# Tuning a Minibinder Against an ABM Domain-Containing Protein, One Mutation at a Time

The target surface covered by this binder is a mixed one: a helix offers greasy and polar side chains side by side, neighboring strands add more greasy contacts, and charged residues lie around them. The target is the ABM domain-containing protein from Malaciobacter, and the sequence shown may be only one of its domains. The binder is a minibinder of 63 residues. All structures and binding outcomes here were computed, and none has been measured.

Target sequence: MKTTVFIFATLHPKKDSFEKVSEIIKSIIDNTRKEVGCIEFNLYEDFEKKKLYLYEQWRDELSITKHFTYDYTLKAIANLKDYQEKETDVIKMKKIK

Starting binder sequence: MTLFQFIREHFRENLPELIEELGRDRVAAAGRQLQRQPEDPEMRRVVAEFARFLRAEGVLPPQ

Structure prediction before any mutation:
Amino acid sequence: MKTTVFIFATLHPKKDSFEKVSEIIKSIIDNTRKEVGCIEFNLYEDFEKKKLYLYEQWRDELSITKHFTYDYTLKAIANLKDYQEKETDVIKMKKIK
Amino acid sequence: MTLFQFIREHFRENLPELIEELGRDRVAAAGRQLQRQPEDPEMRRVVAEFARFLRAEGVLPPQ
């Protein structure tokens, strides 16, 4: 049986790049949500701390790997490089109860 | 972990199953498209490893 997987990702925009990082992620949300393995893909903001977060749920590990094979995903990752002060952090989680 | 470490580990762990599910042509197209995207050295390493796996599996032609 496949086990659903949760992702919590933290994006780190440069001081003047908060809106640009947000725009890049927004540009892939509709396509990502159409992926058959994507259950949830939501972007959150903390304006005070200038942080952006993704909370994601995927049907299985393979669904996540397939997400990284799509051109819109890879373009977004490449575009983010110049606007982040450090690399995106990823926590992979499984539901306990 | 960083996003690039995460991607690299996922491709390494799931490549045979990815080929089985998507088919060789779809995986090959993804591999070819990756070459033009990242300037980041870590992402280039992921792309190179992916291409190497695809050649070993006969998905991409030999160098």
């Amino acid at each position: 049986m496949k086990t659903t997987v949760f992702i919590f990702a933290t994006l780190h925009p440069k001081k003047d790049s908060f809106e640009k990082v947000s725009e890049i992620i927004k540009s892939i949300i509709d396509n990502t949500r159409k992926e058959v393995g994507c259950i949830e893909f939501n972007l959150y903001e903390d304006f005070e701390k200038k942080k952006l977060y993704l909370y994601e749920q995927w049907r299985d590990e393979l669904s996540i790997t397939k997400h990284f094979t799509y051109d819109y995903t890879l373009k977004a990752i490449a575009n983010l490089k110049d606007y982040q002060e450090k690399e995106t952090d990823v926590i992979k989680m499984k539901k306990i109860k | 972990m960083t996003l690039f470490q995460f991607i690299r580990e996922h491709f390494r762990e799931n490549l045979p199953e990815l080929i089985e599910e998507l088919g060789r042509d779809r995986v090959a197209a993804a591999g070819r498209q990756l070459q033009r995207q990242p300037e980041d050295p870590e992402m280039r390493r992921v792309v190179a490893e992916f291409a190497r796996f695809l050649r070993a599996e006969g998905v991409l032609p030999p160098q």

In the starting model, binder helix 1 did most of the work. Its Leu3, Phe6, Phe11 and Leu18 lay against target residues that included Leu62, Thr65, Phe68, Thr69 and Val90, while Glu21 paired with target Lys66. Helix 2 added a smaller contact area around target Tyr70, Asp71 and Leu74. Each design below was compared with the parent sequence, meaning the best design up to that point.

## L34V

Leu34 sat on binder helix 2, where it packed against target Leu74. The mutation swapped it for the shorter valine. Incorporating L34V was predicted to reduce affinity, so the parent sequence was kept. The model did not place Val34 reliably, but the smaller side chain probably filled the space beside Leu74 less well.

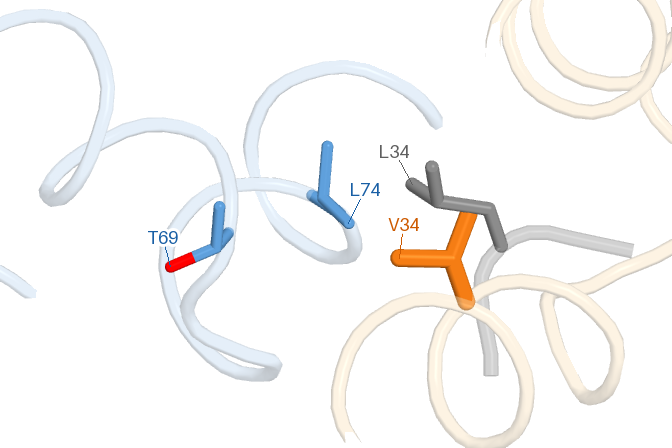
Close-up of L34V near target Thr69 and Leu74, with the old side chain in gray, the new one in orange and target residues in blue. Each close-up shows one of several predicted models, with close polar atoms joined by dashes; the discussion ignores those that don't recur across predictions.

## I7N/L34K

This design changed two greasy residues to polar ones. Ile7, on helix 1, packed on target Phe68, and Leu34 again met target Leu74. The predicted affinity class for I7N/L34K was badly compromised, and the parent sequence stayed in place. Neither new side chain had a trustworthy position. Polar groups facing greasy target residues were a likely cause, though the pair cannot be separated.

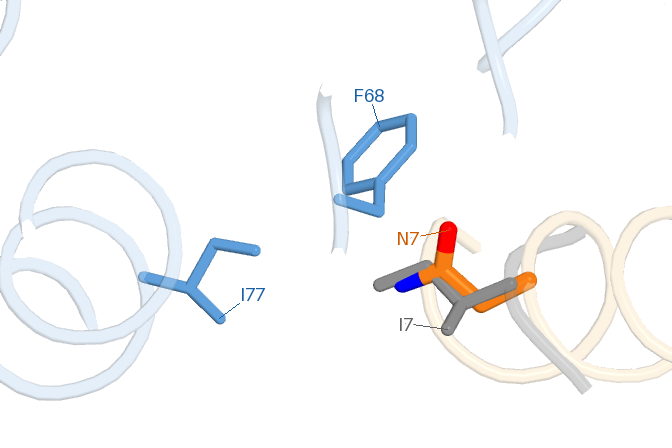
Close-up of I7N, with target Phe68 and Ile77.

## F11V

Phe11, on helix 1, touched target Thr65, Phe68 and Thr69. Valine is greasy too, but much smaller and not aromatic. Within the binder, the F11V change was predicted to decrease its affinity for the target, and it was not carried forward. No dependable contacts could be assigned to Val11. The loss of bulk probably left this part of the interface underfilled.

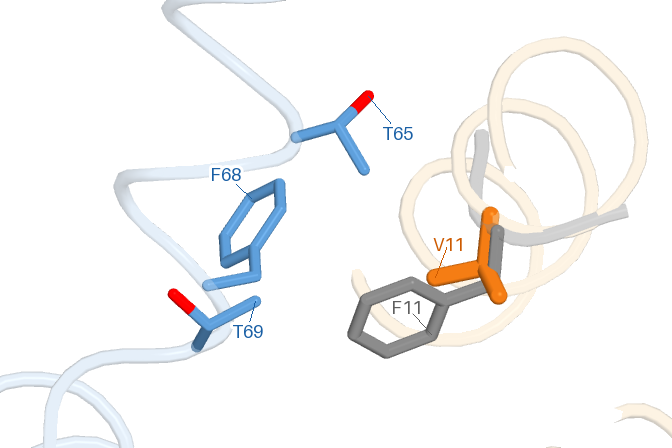
Close-up of F11V, with target Thr65, Phe68 and Thr69.

## F6E

Phe6, also on helix 1, was among the most connected binder residues, packing on target Ile7, Ile64, Phe68, Val90 and Lys92. The mutation put a negative charge there. Regarding the target, the F6E variant was predicted to be a worse binder than the parent sequence, which remained the reference. The model was unsure where Glu6 went. A charged group was probably a poor replacement among so many greasy neighbors, even with Lys92 nearby.

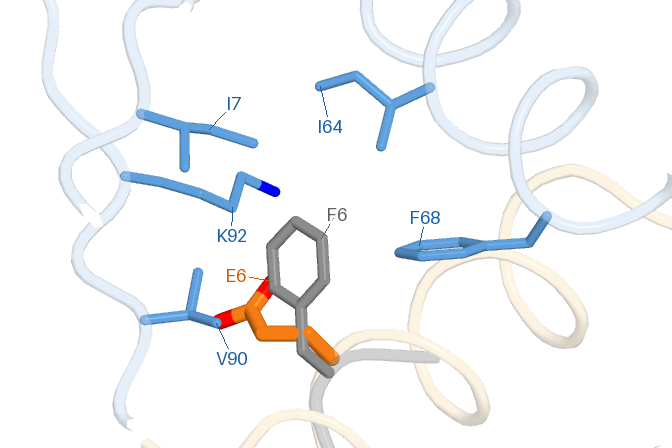
Close-up of F6E, with target Ile7, Ile64, Phe68, Val90 and Lys92.

## F11P/D40L

Here Phe11 became proline, while Asp40, a loop residue packing on target Lys81, became leucine. Introducing F11P/D40L was expected to lower binding to the target by a wide margin, and the parent sequence stood. Neither replacement was placed with confidence. Proline tends to disrupt helices, which may have added to the loss of the aromatic ring, but the share owed to D40L is unknown.

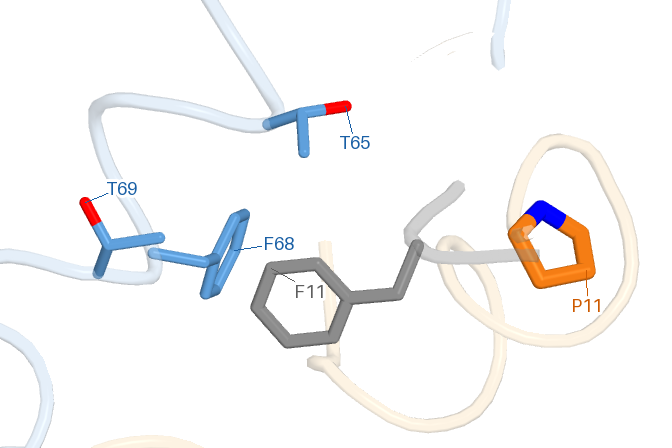
Close-up of F11P, with target Thr65, Phe68 and Thr69.

## L18T

Leu18 lay farther along helix 1, against target Leu62, Thr65, Lys66 and Thr69. Threonine is smaller and carries a hydroxyl group. Incorporating L18T was predicted to reduce affinity, and the mutation was dropped. The new contacts could not be read from the model. Threonine probably offered too little greasy surface to replace leucine.

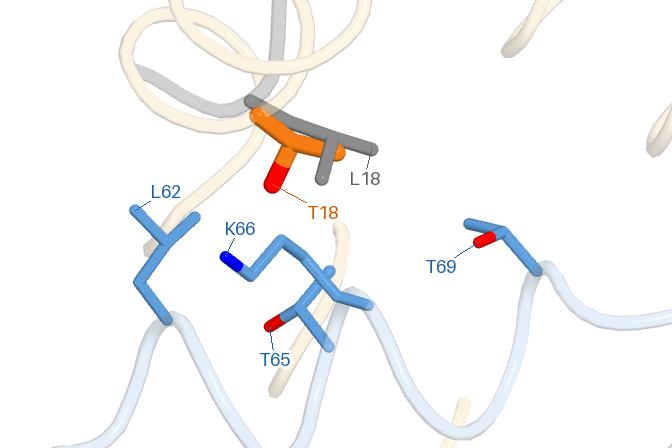
Close-up of L18T, with target Leu62, Thr65, Lys66 and Thr69.

## M43Q

Met43, on helix 3, made only marginal contact with target Leu74. The mutation replaced it with a polar side chain. The predicted affinity class for M43Q was improved, and the design became the new parent sequence. Gln43 had no lasting contact with the target. Elsewhere, the hydrogen bond from binder Thr2 to target Glu87 and the packing of Phe11 on target Phe68 disappeared, so the contacts do not explain the gain.

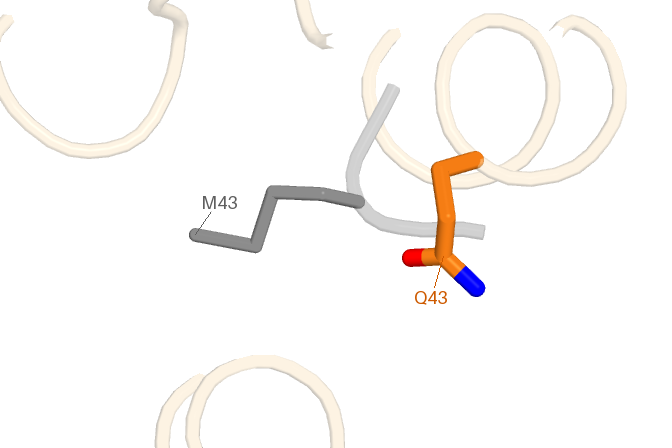
Close-up of M43Q with the old binder laid onto the new pose, where no target residue is near enough to be drawn.

## E21L

Glu21, on helix 1, formed a salt bridge with target Lys66. Leucine cannot do so. Within the binder, the E21L change was predicted to decrease its affinity for the target sharply, and the parent sequence with Gln43 was retained. Leu21 had no well-defined placement. Losing the charge pairing with Lys66 was the likeliest reason.

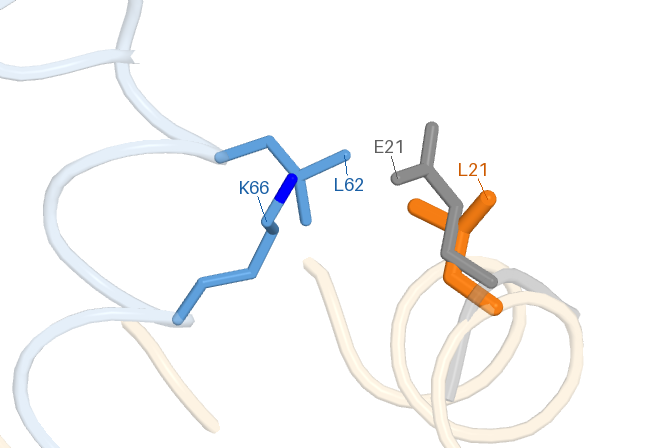
Close-up of E21L, with target Leu62 and Lys66.

## Q33I

Gln33, on helix 2, packed on target Leu74 in the current parent sequence. Isoleucine exchanged its polar end for a greasy, branched side chain. Regarding the target, the Q33I variant was predicted to be about as good a binder as the parent sequence, which was kept. Ile33 still packed on Leu74, and this shared contact may be why little changed.

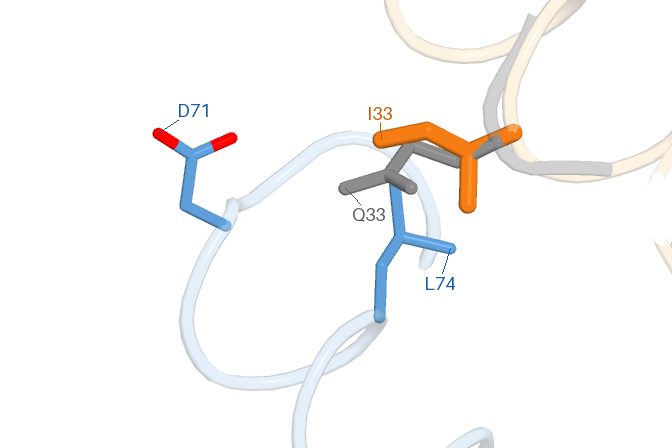
Close-up of Q33I, with target Asp71 and Leu74.

## L22R

Leu22, near the end of helix 1, packed on target Lys66 and Thr69. Arginine is longer, positively charged and rich in hydrogen-bonding groups. Introducing L22R was expected to raise binding to the target, and the mutation was carried forward. Arg22 packed on Lys66 and Tyr70 and hydrogen-bonded to both the side chain and the backbone of Thr69. Binder Arg26 also gained a salt bridge with target Asp71. The added polar contacts probably outweighed the loss of a greasy side chain.

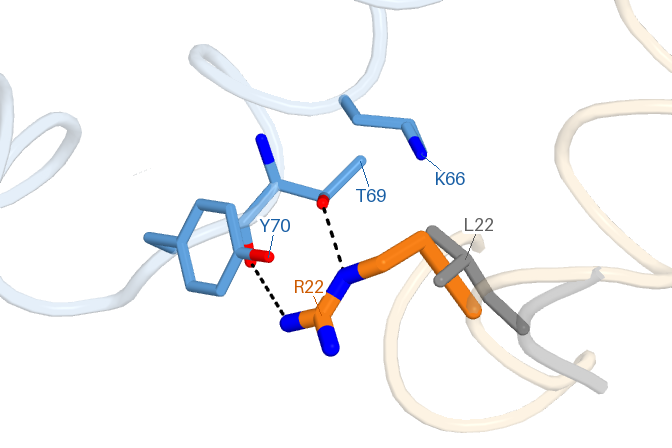
Close-up of L22R, with target Lys66, Thr69 and Tyr70.

## L18E

This design returned to Leu18 and its neighbors Leu62, Thr65, Lys66 and Thr69 on the target, this time introducing a negative charge. Incorporating L18E was predicted to reduce affinity severely, so the parent sequence with Gln43 and Arg22 stayed. The position of Glu18 was uncertain. Even with Lys66 close by, a charged side chain probably could not replace leucine's greasy packing.

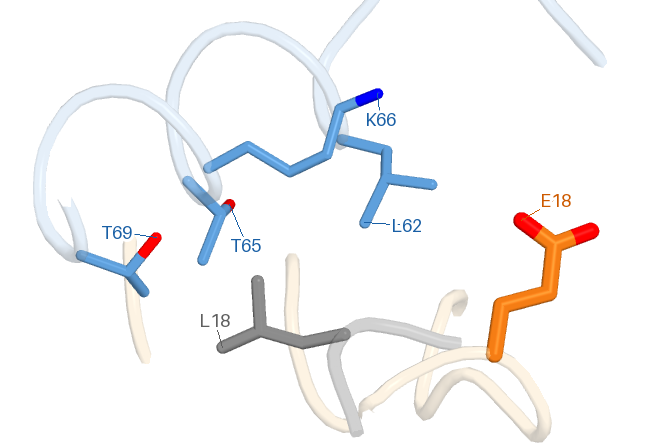
Close-up of L18E laid onto the earlier design's pose, with target Leu62, Thr65, Lys66 and Thr69.

## F6Y/R36F

Phe6 still packed on target Ile7, Ile64, Phe68, Val90 and Lys92, and tyrosine would keep its ring but add a hydroxyl group. Arg36, on helix 2, only grazed target Ala78 and Lys81 before its change to phenylalanine. The predicted affinity class for F6Y/R36F was heavily compromised, and neither mutation was kept. No reliable pose was available for either residue. The added polar group at position 6 may have fitted badly, but R36F could equally be to blame.

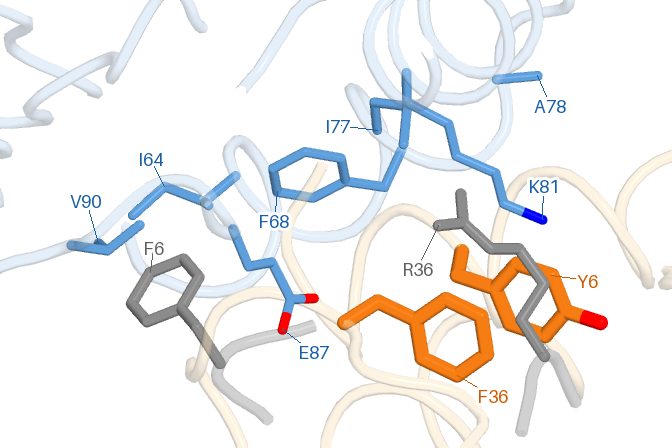
Close-up of F6Y and R36F laid onto the earlier design's pose, with target Ile64, Phe68, Ile77, Ala78, Lys81, Glu87 and Val90.

## L3E/F11K

Leu3, at the start of helix 1, packed on target Phe68, Ile77, Thr88 and Val90, and its backbone hydrogen-bonded to that of Thr88. Phe11 now packed on Thr65 alone. Both became charged. Within the binder, the L3E/F11K change was predicted to decrease its affinity for the target greatly, and the parent sequence held. The new side chains could not be located with certainty. Replacing two greasy contacts with charges probably hurt, in unknown proportions.

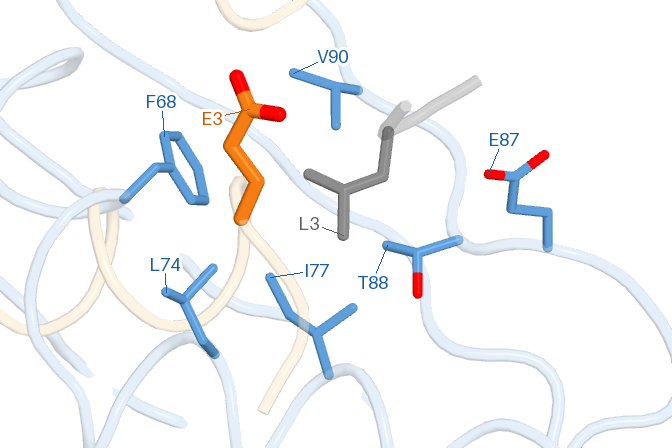
Close-up of L3E laid onto the earlier design's pose, with target Phe68, Leu74, Ile77, Glu87, Thr88 and Val90.

## I7V

Ile7 packed on target Phe68, and valine is a slightly smaller relative. Regarding the target, the I7V variant was predicted to be roughly as good a binder as the parent sequence, which was not replaced. Val7 kept the contact with Phe68. Binder Arg22 gained packing on Thr69, while binder Phe6 lost its packing on Phe68. The similar greasy character of the two side chains probably explains the small effect.

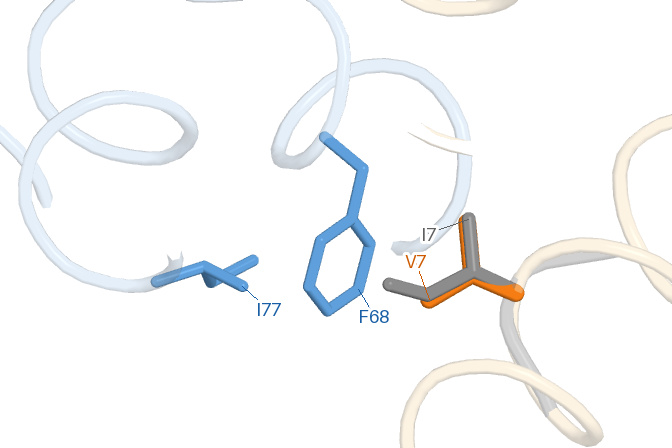
Close-up of I7V, with target Phe68 and Ile77.

## H10L

His10, on helix 1, hydrogen-bonded to target Glu61 and Lys92 and packed on Thr65 and Lys92. Leucine gave up those hydrogen bonds. Introducing H10L was expected to raise binding to the target, and it joined the parent sequence. Leu10 packed on Glu61, Ile64, Thr65 and Phe68, although binder Phe4 lost its contact with Ile77. Greasy packing against Ile64 and Phe68 probably made up for the lost polar contacts.

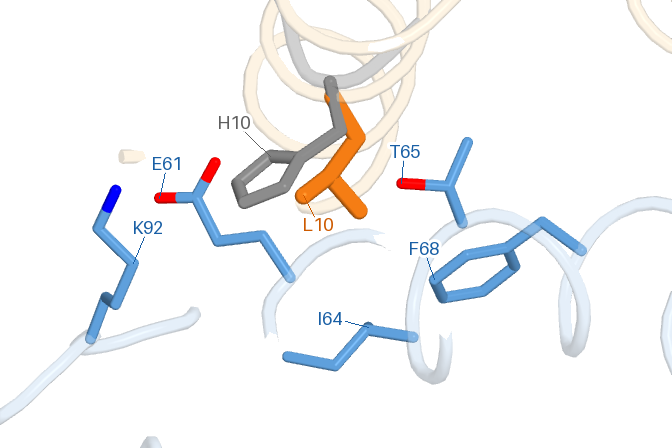
Close-up of H10L, with target Glu61, Ile64, Thr65, Phe68 and Lys92.

## E13K

Glu13, on helix 1, had only slight contact with target Glu61. Lysine reversed its charge. Incorporating E13K was predicted to leave affinity about the same, so the parent sequence was retained. Lys13 came close to target Lys92, which has the same charge, while binder Arg26 gained packing on Thr69. Moving away from one like charge and toward another may have left little net benefit.

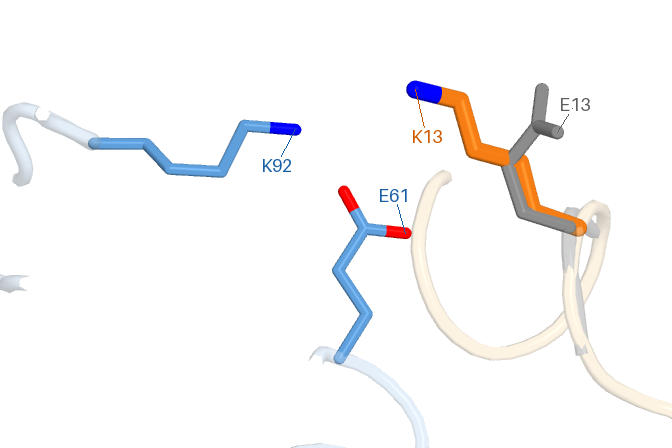
Close-up of E13K, with target Glu61 and Lys92.

## Q37A/F50L

Gln37, on helix 2, and Phe50, on helix 3, both lacked a lasting contact with the target. The mutations made each side chain smaller. The predicted affinity class for Q37A/F50L was greatly improved, and both were carried forward. Ala37 only skimmed target Ile77 and Lys81, and Leu50 still touched nothing steadily. Elsewhere, the backbone of Leu3 gained a hydrogen bond to Glu87, Phe4 regained packing on Ile77, and Gln33 hydrogen-bonded to Asp71. These gains fit the prediction, but how the mutations produced them, and which one mattered, is unclear.

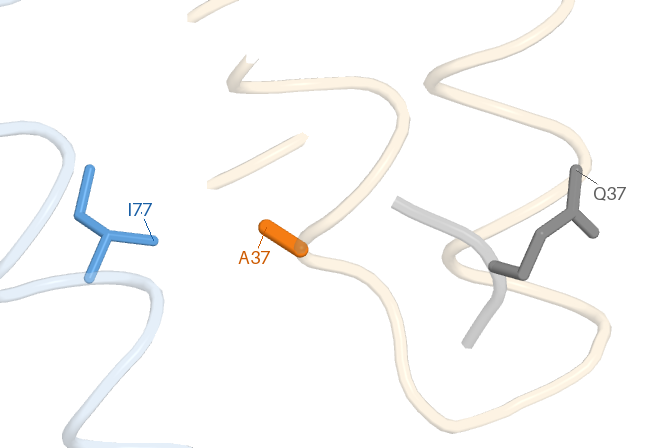
Close-up of Q37A with the old binder laid onto the new pose, with target Ile77.

## The final design

The last design was also the best overall, with a predicted affinity far above that of the starting binder. It combined M43Q, L22R, H10L and Q37A/F50L.

Final binder sequence: MTLFQFIRELFRENLPELIEERGRDRVAAAGRQLQRAPEDPEQRRVVAELARFLRAEGVLPPQ

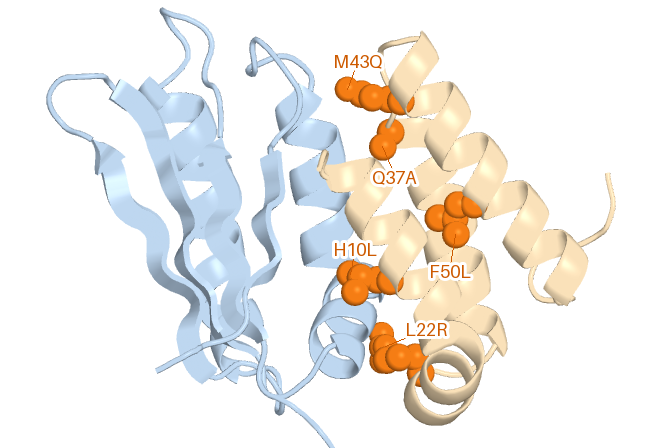
The whole final complex, with the target in pale blue, the binder in pale orange and the side chains that differ from the start as orange spheres.

## What this target wants from a binder

The predictions favored a greasy face on helix 1. Position 6 called for phenylalanine: glutamate was worse, and tyrosine fell only alongside R36F. Position 11 also favored phenylalanine over the smaller valine, while proline and lysine failed in paired designs. Position 18 wanted leucine, not threonine or glutamate, and position 10 preferred leucine to histidine. Position 7 accepted isoleucine or valine against target Phe68.

Charge and hydrogen bonding were favored near target Lys66 and Thr69, with glutamate at position 21 and arginine at position 22. On helix 2, leucine suited position 34 beside target Leu74, whereas position 33 tolerated glutamine or isoleucine.

The predictions advised against shrinking the greasy contacts at 11, 18 and 34, placing charge at 6 or 18, or removing Glu21. They also favored glutamine at 43 and the joint change at 37 and 50, but the contacts give no firm rule for those positions.